# Fitting an antibody to an L7ae-like ribosomal protein

An arginine near the start of a helix is the most distinctive residue of the site examined here, with a long side chain that offers both a positive charge and a surface to pack against. It belongs to a 50S ribosomal protein L7ae-like protein from Oscillospiraceae, of which the sequence below may be a single domain.

Target: MEDTHSLHPRVTGLRQTQKAVAKGLAARVYLACDADPALTEPLAQLCRQAGIPVEQGITMSRLGQACRIDVGCAAAAELKPQ

The binder is an antibody Fv, with residues numbered sequentially along each of its heavy and light chains.

Starting design: VH: EVQLVQSGPELKKPGASVKVSCKASGYNITDSNMNWVRQAPGQGLEWMGWIMTKFGAPTYADDFKGRFVFSLDTSVSTAYLQISSLKAEDTAVYYCERDSDSDNWGQGTLVTVSS VL: DIQVTQSPSSLSASVGDRVTITCITSTDVSDFFNWYQQKPGKVPKLLISGASKLQPGVPSRFSGSGSGTDFTLTISSLQPEDVATYYCLQDFSDIGTFGQGTKVEIK

Co-folded model of the target and the binder:
Amino acid sequence: MEDTHSLHPRVTGLRQTQKAVAKGLAARVYLACDADPALTEPLAQLCRQAGIPVEQGITMSRLGQACRIDVGCAAAAELKPQ
Amino acid sequence: EVQLVQSGPELKKPGASVKVSCKASGYNITDSNMNWVRQAPGQGLEWMGWIMTKFGAPTYADDFKGRFVFSLDTSVSTAYLQISSLKAEDTAVYYCERDSDSDNWGQGTLVTVSS
Amino acid sequence: DIQVTQSPSSLSASVGDRVTITCITSTDVSDFFNWYQQKPGKVPKLLISGASKLQPGVPSRFSGSGSGTDFTLTISSLQPEDVATYYCLQDFSDIGTFGQGTKVEIK
């Protein structure tokens, strides 16, 4: 039986996640712990300045699976309710 | 009205450097990221990468890691593309493009590299 | 990296013909997919975003469809002003990928 608390990001990828954060649309951000820090740290800093929760305990492979893509994923976001 | 105005055409010899500017007006340049796109004469569009304008943090496509540098000067609302050690195959039109829901492109900058 | 294969590379059709252009991606990109029109000597113009959302000012004869890996741009009735090169773009990953382009001409 699948866990109903499974990760369900609404936006995937560093560029799309950063855009959602910049627009004030992101409720929570996931940054892959095995991604290159040069790619993820600027986004992490933006999230800290905006007060957005960041989860960093997930791998690129696992985050890619949660986003339902065949490749690893360095970042994803859940969006605020509309 | 949003505008991206790029610097004029450049004629360079192999081994030289060039710096293309892209001046943003009609919005705060740090409100949207900036993409860079290349088009060689008679060829298709090629995505080079982007810069996160809030912190000046560039991301490059694999083919553009090395000699290509994106930068930003927010005090003059201008994004830059610098290409070092120019080669003949760098001859192309270079576009800046605002990464937003709106369709905003610079007019393009032709860089010609010939001996 | 996500590859995008665009076909055909060129086509020639008569005014009033239905034209279709296809792009196939190497992985599922959901609906993060755009179509652009570029006339000679001009900057690219966005026609379709989100696979199917027609941009303001774009004639209704243009439409986009698809999701995942298979995407189609359709011109329902080709007009002389539609002579251009058309490009698709996957906008899902950190680095976008353009298709190689389709040059559309009038017979």

All structures and effects here come from a structure prediction model, not from measurement, and real binding may differ.

Each mutant is built from the baseline, the best design so far, and compared with it. Antibody residues are labelled heavy or light, and all others belong to the target. The starting design, which is the first baseline, has no reliably predicted position on the target.

## 1. Heavy N33S and heavy F55L

Heavy N33 in CDR-H1 shortens to serine, and heavy F55 in CDR-H2 trades its aromatic ring for a branched aliphatic side chain. Neither original residue has known partners.

The modelled interaction gets weaker. The mutant is no more securely placed than the baseline, so the loss cannot be traced to a contact or to either substitution.

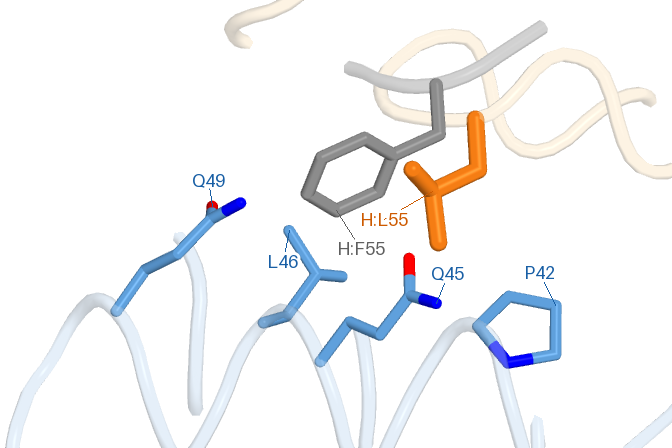
Heavy F55L with target P42, Q45, L46 and Q49, showing the old side chain in gray, the new one in orange and target residues in blue. Only one of the repeated predictions is pictured each time, with dashes for its possible hydrogen bonds; the discussion ignores those that don't recur across predictions.

## 2. Heavy W50Q

Heavy W50, a CDR-H2 tryptophan with no assigned contacts, becomes a smaller, polar glutamine.

This mutant comes out behind in the prediction, and its docking is uncertain. Glutamine cannot replace the broad, flat face of an indole ring, so a loss of packing surface is one possible cause.

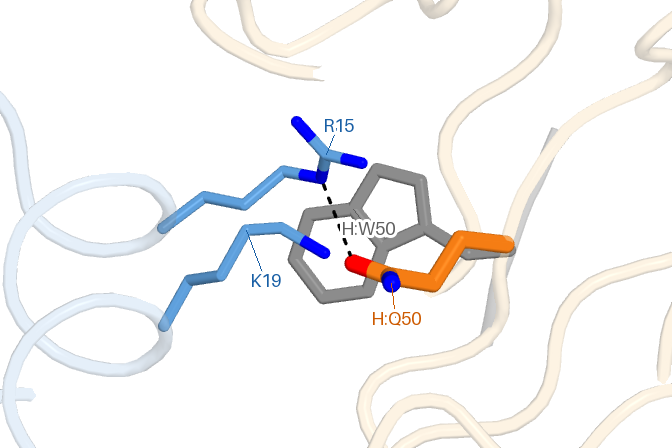
Heavy W50Q with target R15 and K19, the old binder superimposed on the new pose.

## 3. Light D28R

The charge of light D28 in CDR-L1 is reversed. What the aspartate touches is unknown.

The predicted interaction is essentially unchanged, and the starting design remains the baseline. The arginine only grazes target I69 and D70. Such a marginal contact suggests a position at the rim, where even an opposite charge nearby adds little.

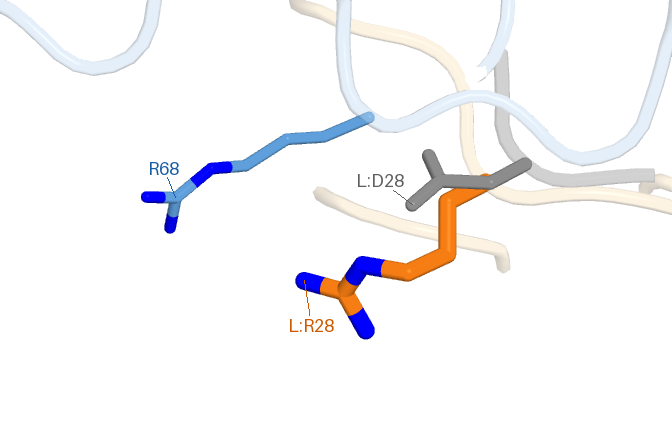
Light D28R with target R68.

## 4. Heavy D99E, light D91E and light S93Y

Heavy D99 in CDR-H3 and light D91 in CDR-L3 each gain a methylene while keeping their charge. Light S93, also in CDR-L3, grows into a tyrosine. None of the three has established contacts.

Together they weaken the modelled interaction. No dependable complex emerges, and the effect of the longer acids cannot be separated from that of the added ring.

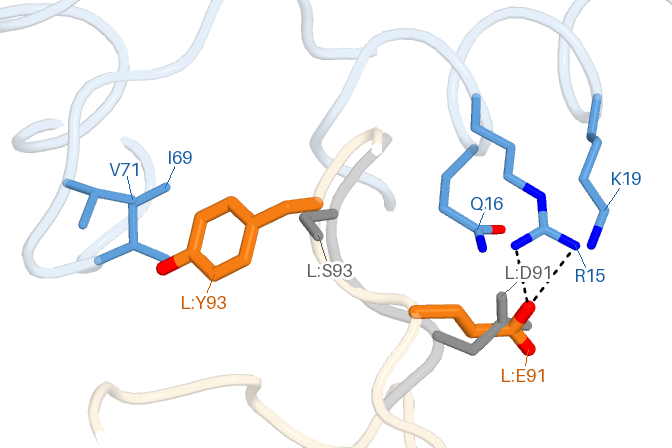
Light D91E and light S93Y with target R15, Q16, K19, I69 and V71.

## 5. Heavy D99R

Heavy D99, still without identified partners, changes on its own to a long, positively charged arginine.

The prediction puts this mutant behind the baseline and cannot place it reliably. The site carries several arginines and lysines, so replacing an acid with a base may turn attraction into repulsion.

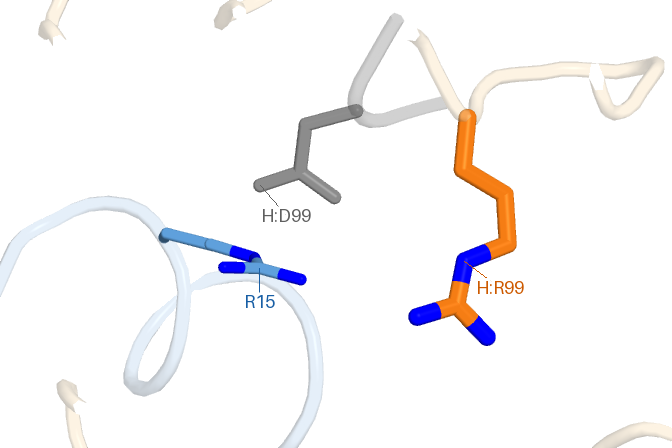
Heavy D99R with target R15, the old binder overlaid on the new pose.

## 6. Heavy N33Y and light D94W

Large aromatic side chains replace two small polar ones, heavy N33 and light D94 of CDR-L3. The baseline defines no contacts for either.

The result is a weaker modelled interaction, with the orientation of the antibody unresolved. Rings need room and a matching surface, and nothing shows that these two find either.

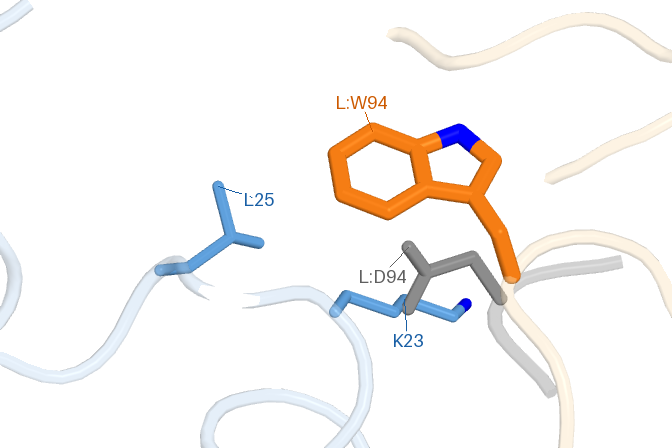
Light D94W with target K23 and L25, the old binder superimposed on the new pose.

## 7. Light D91T

Light D91, whose partners are undetermined, becomes a neutral, beta-branched threonine.

The mutant falls behind in the prediction. Losing a negative charge could matter against a basic surface, but without a trustworthy structure this is only an inference.

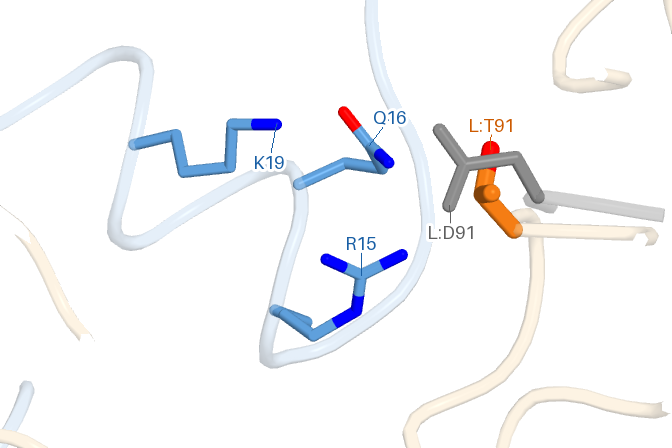
Light D91T with target R15, Q16 and K19.

## 8. Light D28W and light D94E

Light D28 exchanges its acid for a tryptophan, and light D94 lengthens to glutamate. Neither aspartate has a known role at the interface.

In the model, the interaction weakens and the binding geometry stays in doubt. Light position 28 tolerates arginine, but that says little about tryptophan, so either substitution could be responsible.

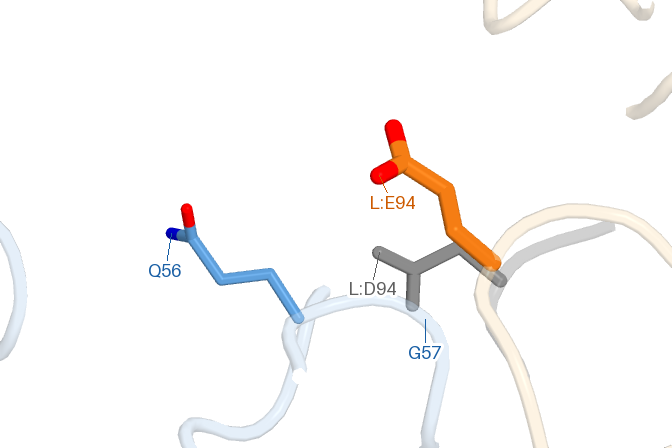
Light D94E with target Q56 and G57, the old binder overlaid on the new pose.

## 9. Heavy N33L, light F92L and light D94V

Aliphatic side chains replace an amide at heavy N33, an aromatic ring at light F92 in CDR-L3 and an acid at light D94. Their original contacts are unknown.

This combination comes out behind in the prediction. It gives up hydrogen-bonding groups, a ring and a charge at once, and there is no reliable complex to show which matters.

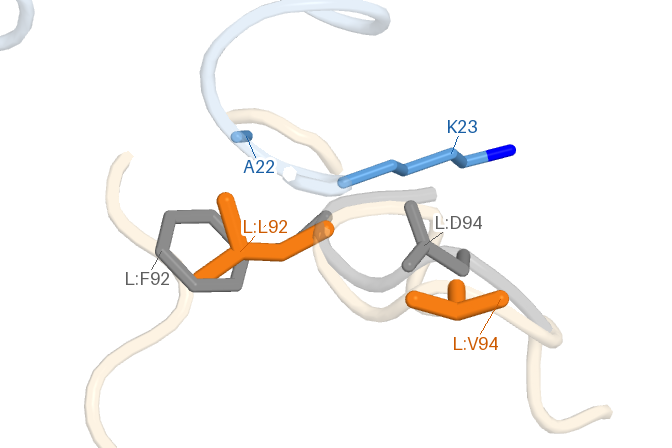
Light F92L and light D94V with target A22 and K23, the old binder superimposed on the new pose.

## 10. Light D94E

Here light D94, with its contacts still undefined, becomes glutamate without any accompanying substitution.

That alone makes the modelled interaction weaker, and the mutant has no settled placement. Because the charge is preserved, the length or shape of aspartate probably matters. This would also fit the losses in mutants carrying tryptophan or valine here, although those include other substitutions.

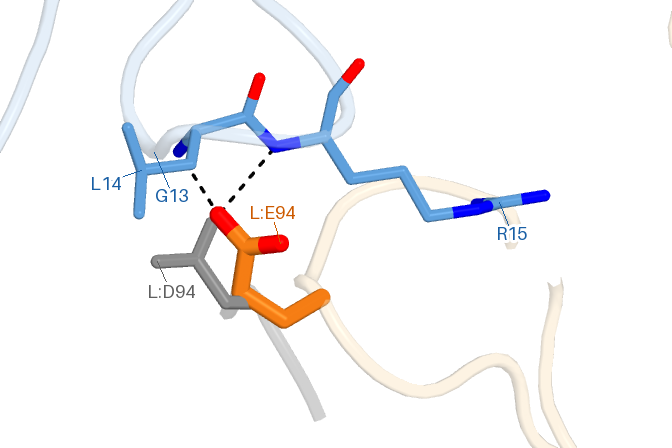
Light D94E with target G13, L14 and R15.

## 11. Heavy N33D, heavy M52L and light S93R

Heavy N33 gains a negative charge, light S93 gains a positive one, and the flexible heavy M52 in CDR-H2 becomes a branched leucine. No partners can be assigned to the original residues.

The prediction leaves this mutant behind the starting design. Its position on the target is uncertain, and no single cause can be identified.

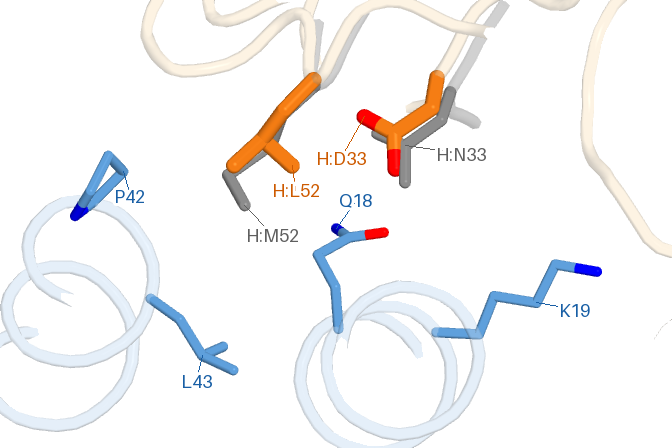
Heavy M52L and heavy N33D with target Q18, K19, P42 and L43.

## 12. Heavy S100I and light S30D

Two serines without known contacts are replaced. Heavy S100 in CDR-H3 becomes a hydrophobic isoleucine, and light S30 in CDR-L1 becomes an aspartate.

The modelled interaction gets stronger, and this mutant is the new baseline. The antibody now has a defined position, with heavy I100 packed against target A22 and light D30 in a salt bridge with R10.

Both pairings make chemical sense. Alanine's small methyl group leaves a patch of helix that a branched hydrocarbon can cover, while R10, on a strand, offers a charge that serine cannot balance. Two separate footholds may help fix the orientation, though their individual contributions are unknown.

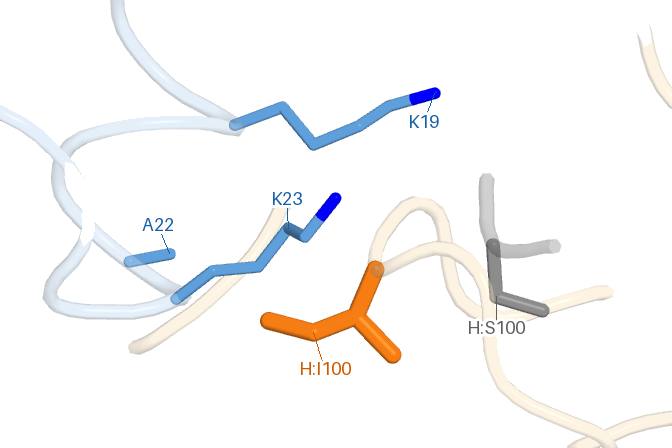
Heavy S100I with target K19, A22 and K23.

## 13. Heavy M52F, heavy F55A and light D91E

Heavy M52, which packs against target Q18 and P42, becomes phenylalanine. Heavy F55, which also rests on P42, shrinks to alanine. Light D91 lengthens to glutamate. As aspartate, it forms salt bridges with R15 and K19 and hydrogen-bonds to Q16, including through a backbone interaction.

This mutant comes out far ahead in the prediction, and all three substitutions pass into the baseline.

Heavy F52 keeps the contacts with Q18 and P42 and also reaches L14 and L39, spanning two target helices. Heavy A55 only brushes A38 and P42. Light E91 retains both salt bridges and has backbone hydrogen bonds with R15 and Q16. Nearby, light F92 gains packing against I69, and light S93 against T12.

The ring at heavy 52 plausibly fills a hydrophobic patch better than methionine, and the smaller residue at heavy 55 may let the loop settle. No substitution can take sole credit, however. Light D91E also occurs in mutant 4, which falls behind, so its value may depend on the substitutions around it.

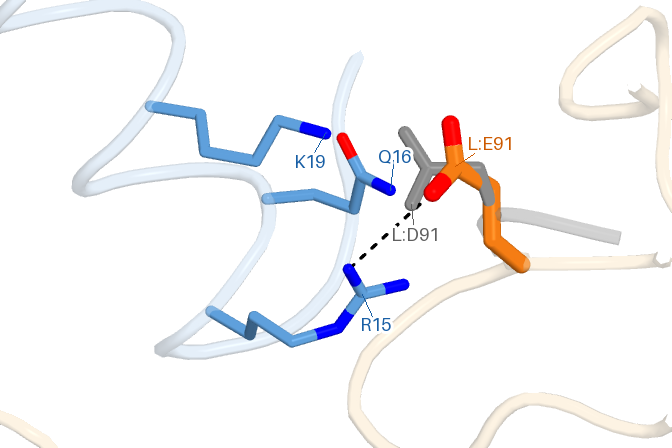
Light D91E with target R15, Q16 and K19.

## 14. Heavy F52Q

Heavy F52, lying against target L14, Q18, L39 and P42, becomes a polar glutamine.

The modelled interaction weakens, so phenylalanine stays. The glutamine hydrogen-bonds to Q18 and still packs on P42, but loses both leucines. Heavy N33 picks up packing with Q18, and heavy K54 with P42 and Q45. On the other chain, light F92 loses its packing with T12 and I69, and light S93 with T12.

A new hydrogen bond apparently does not repay the lost hydrophobic contact. The changes on the light chain suggest that the ring also helps set how the whole antibody sits.

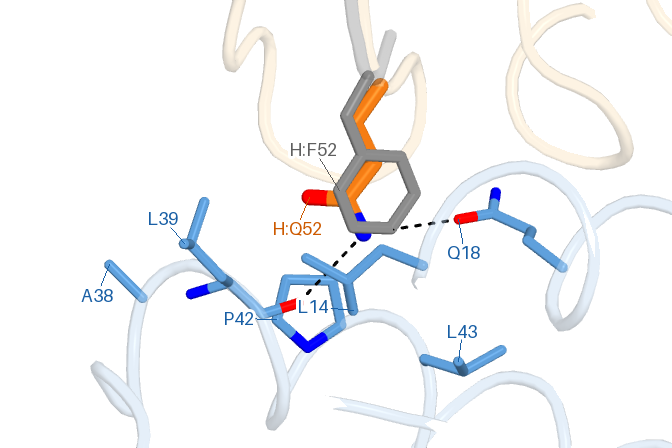
Heavy F52Q with target L14, Q18, A38, L39, P42 and L43.

## 15. Light D31N

Light D31 in CDR-L1 forms a salt bridge with target R10. Asparagine has nearly the same shape but no charge.

The mutant comes out ahead in the prediction and becomes the baseline. The salt bridge is gone, and light N31 makes only slight contact with R10, so the contacts alone do not explain the gain. Light D30 already pairs with that arginine, and a second acid beside it may cost more in repulsion and lost solvation than it returns.

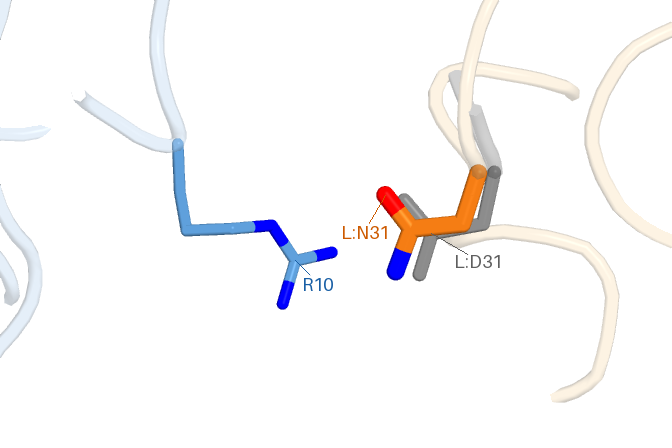
Light D31N with target R10.

## 16. Heavy D99Y

Heavy D99 packs against target R15 and K19 and forms salt bridges with both. It is replaced by a bulky, neutral tyrosine.

The modelled interaction gets much weaker, and the antibody no longer has a reliable position. The baseline keeps its aspartate. Tyrosine removes a countercharge for two basic residues and probably crowds them as well.

A need for a compact acid would also fit the loss with arginine in mutant 5. The glutamate in mutant 4 is consistent with this, but its accompanying substitutions prevent a firm conclusion.

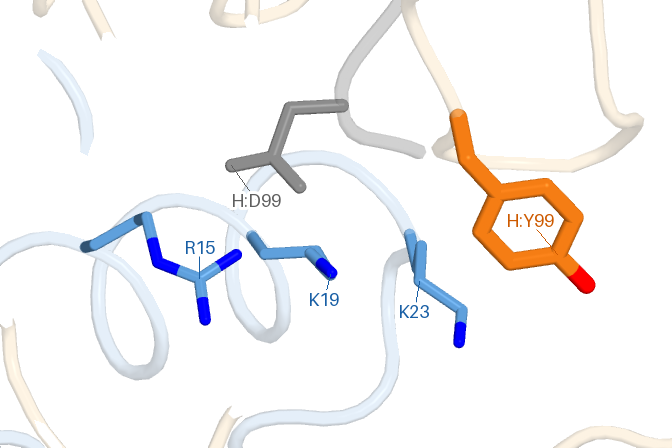
Heavy D99Y with target R15, K19 and K23, the mutant overlaid on the earlier design's pose.

## The resulting design

The best design overall is mutant 15, which carries heavy M52F, F55A and S100I with light S30D, D31N and D91E. It comes out far ahead of the starting design in the prediction, and its interface is modelled with confidence.

Final design: VH: EVQLVQSGPELKKPGASVKVSCKASGYNITDSNMNWVRQAPGQGLEWMGWIFTKAGAPTYADDFKGRFVFSLDTSVSTAYLQISSLKAEDTAVYYCERDIDSDNWGQGTLVTVSS VL: DIQVTQSPSSLSASVGDRVTITCITSTDVDNFFNWYQQKPGKVPKLLISGASKLQPGVPSRFSGSGSGTDFTLTISSLQPEDVATYYCLQEFSDIGTFGQGTKVEIK

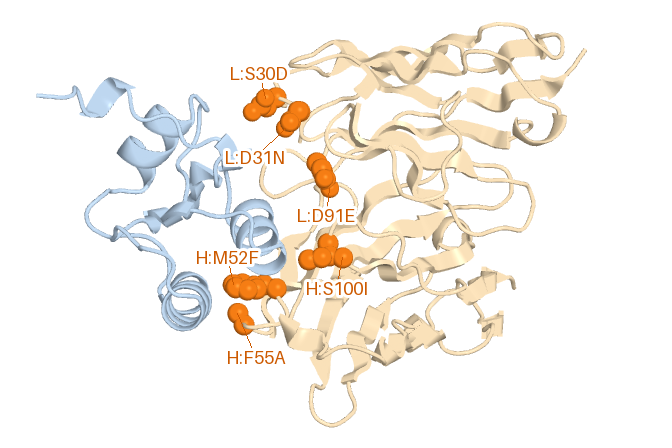
The whole final complex, with the target in pale blue, the binder in pale orange and side chains that differ from the start as orange spheres.

## What this target wants from a binder

The predictions favor acids facing the basic helix of the target. Heavy D99 and light E91 each pair with both R15 and K19, while heavy D101 pairs with K19 and K23. R15 also packs against heavy W47 and W50, so it is met by both charge and aromatic surface. At R10, the model prefers an acid at light 30 with a neutral amide beside it at light 31.

Around these charges, the predictions favor fitted hydrophobic side chains. Heavy F52 covers L14, Q18 and L39, and heavy I100 lies against A22 and K23. Light F32 packs on R10, V11 and Q16, and light F92 on T12 and I69. Heavy K54 rests on P42, and a small residue suffices at heavy 55.

Short polar side chains complete the modelled fit. Heavy N33 hydrogen-bonds to Q18, light S93 to the backbone of T12, and light D94 to the backbone of L14 and R15.

The predictions argue against arginine or tyrosine at heavy 99, threonine at light 91, a longer acid at light 94, and glutamine in place of the rings at heavy 50 and 52. They also discourage adding salt bridges for their own sake, since an acid next to one that already pairs with the target can leave the modelled interaction weaker.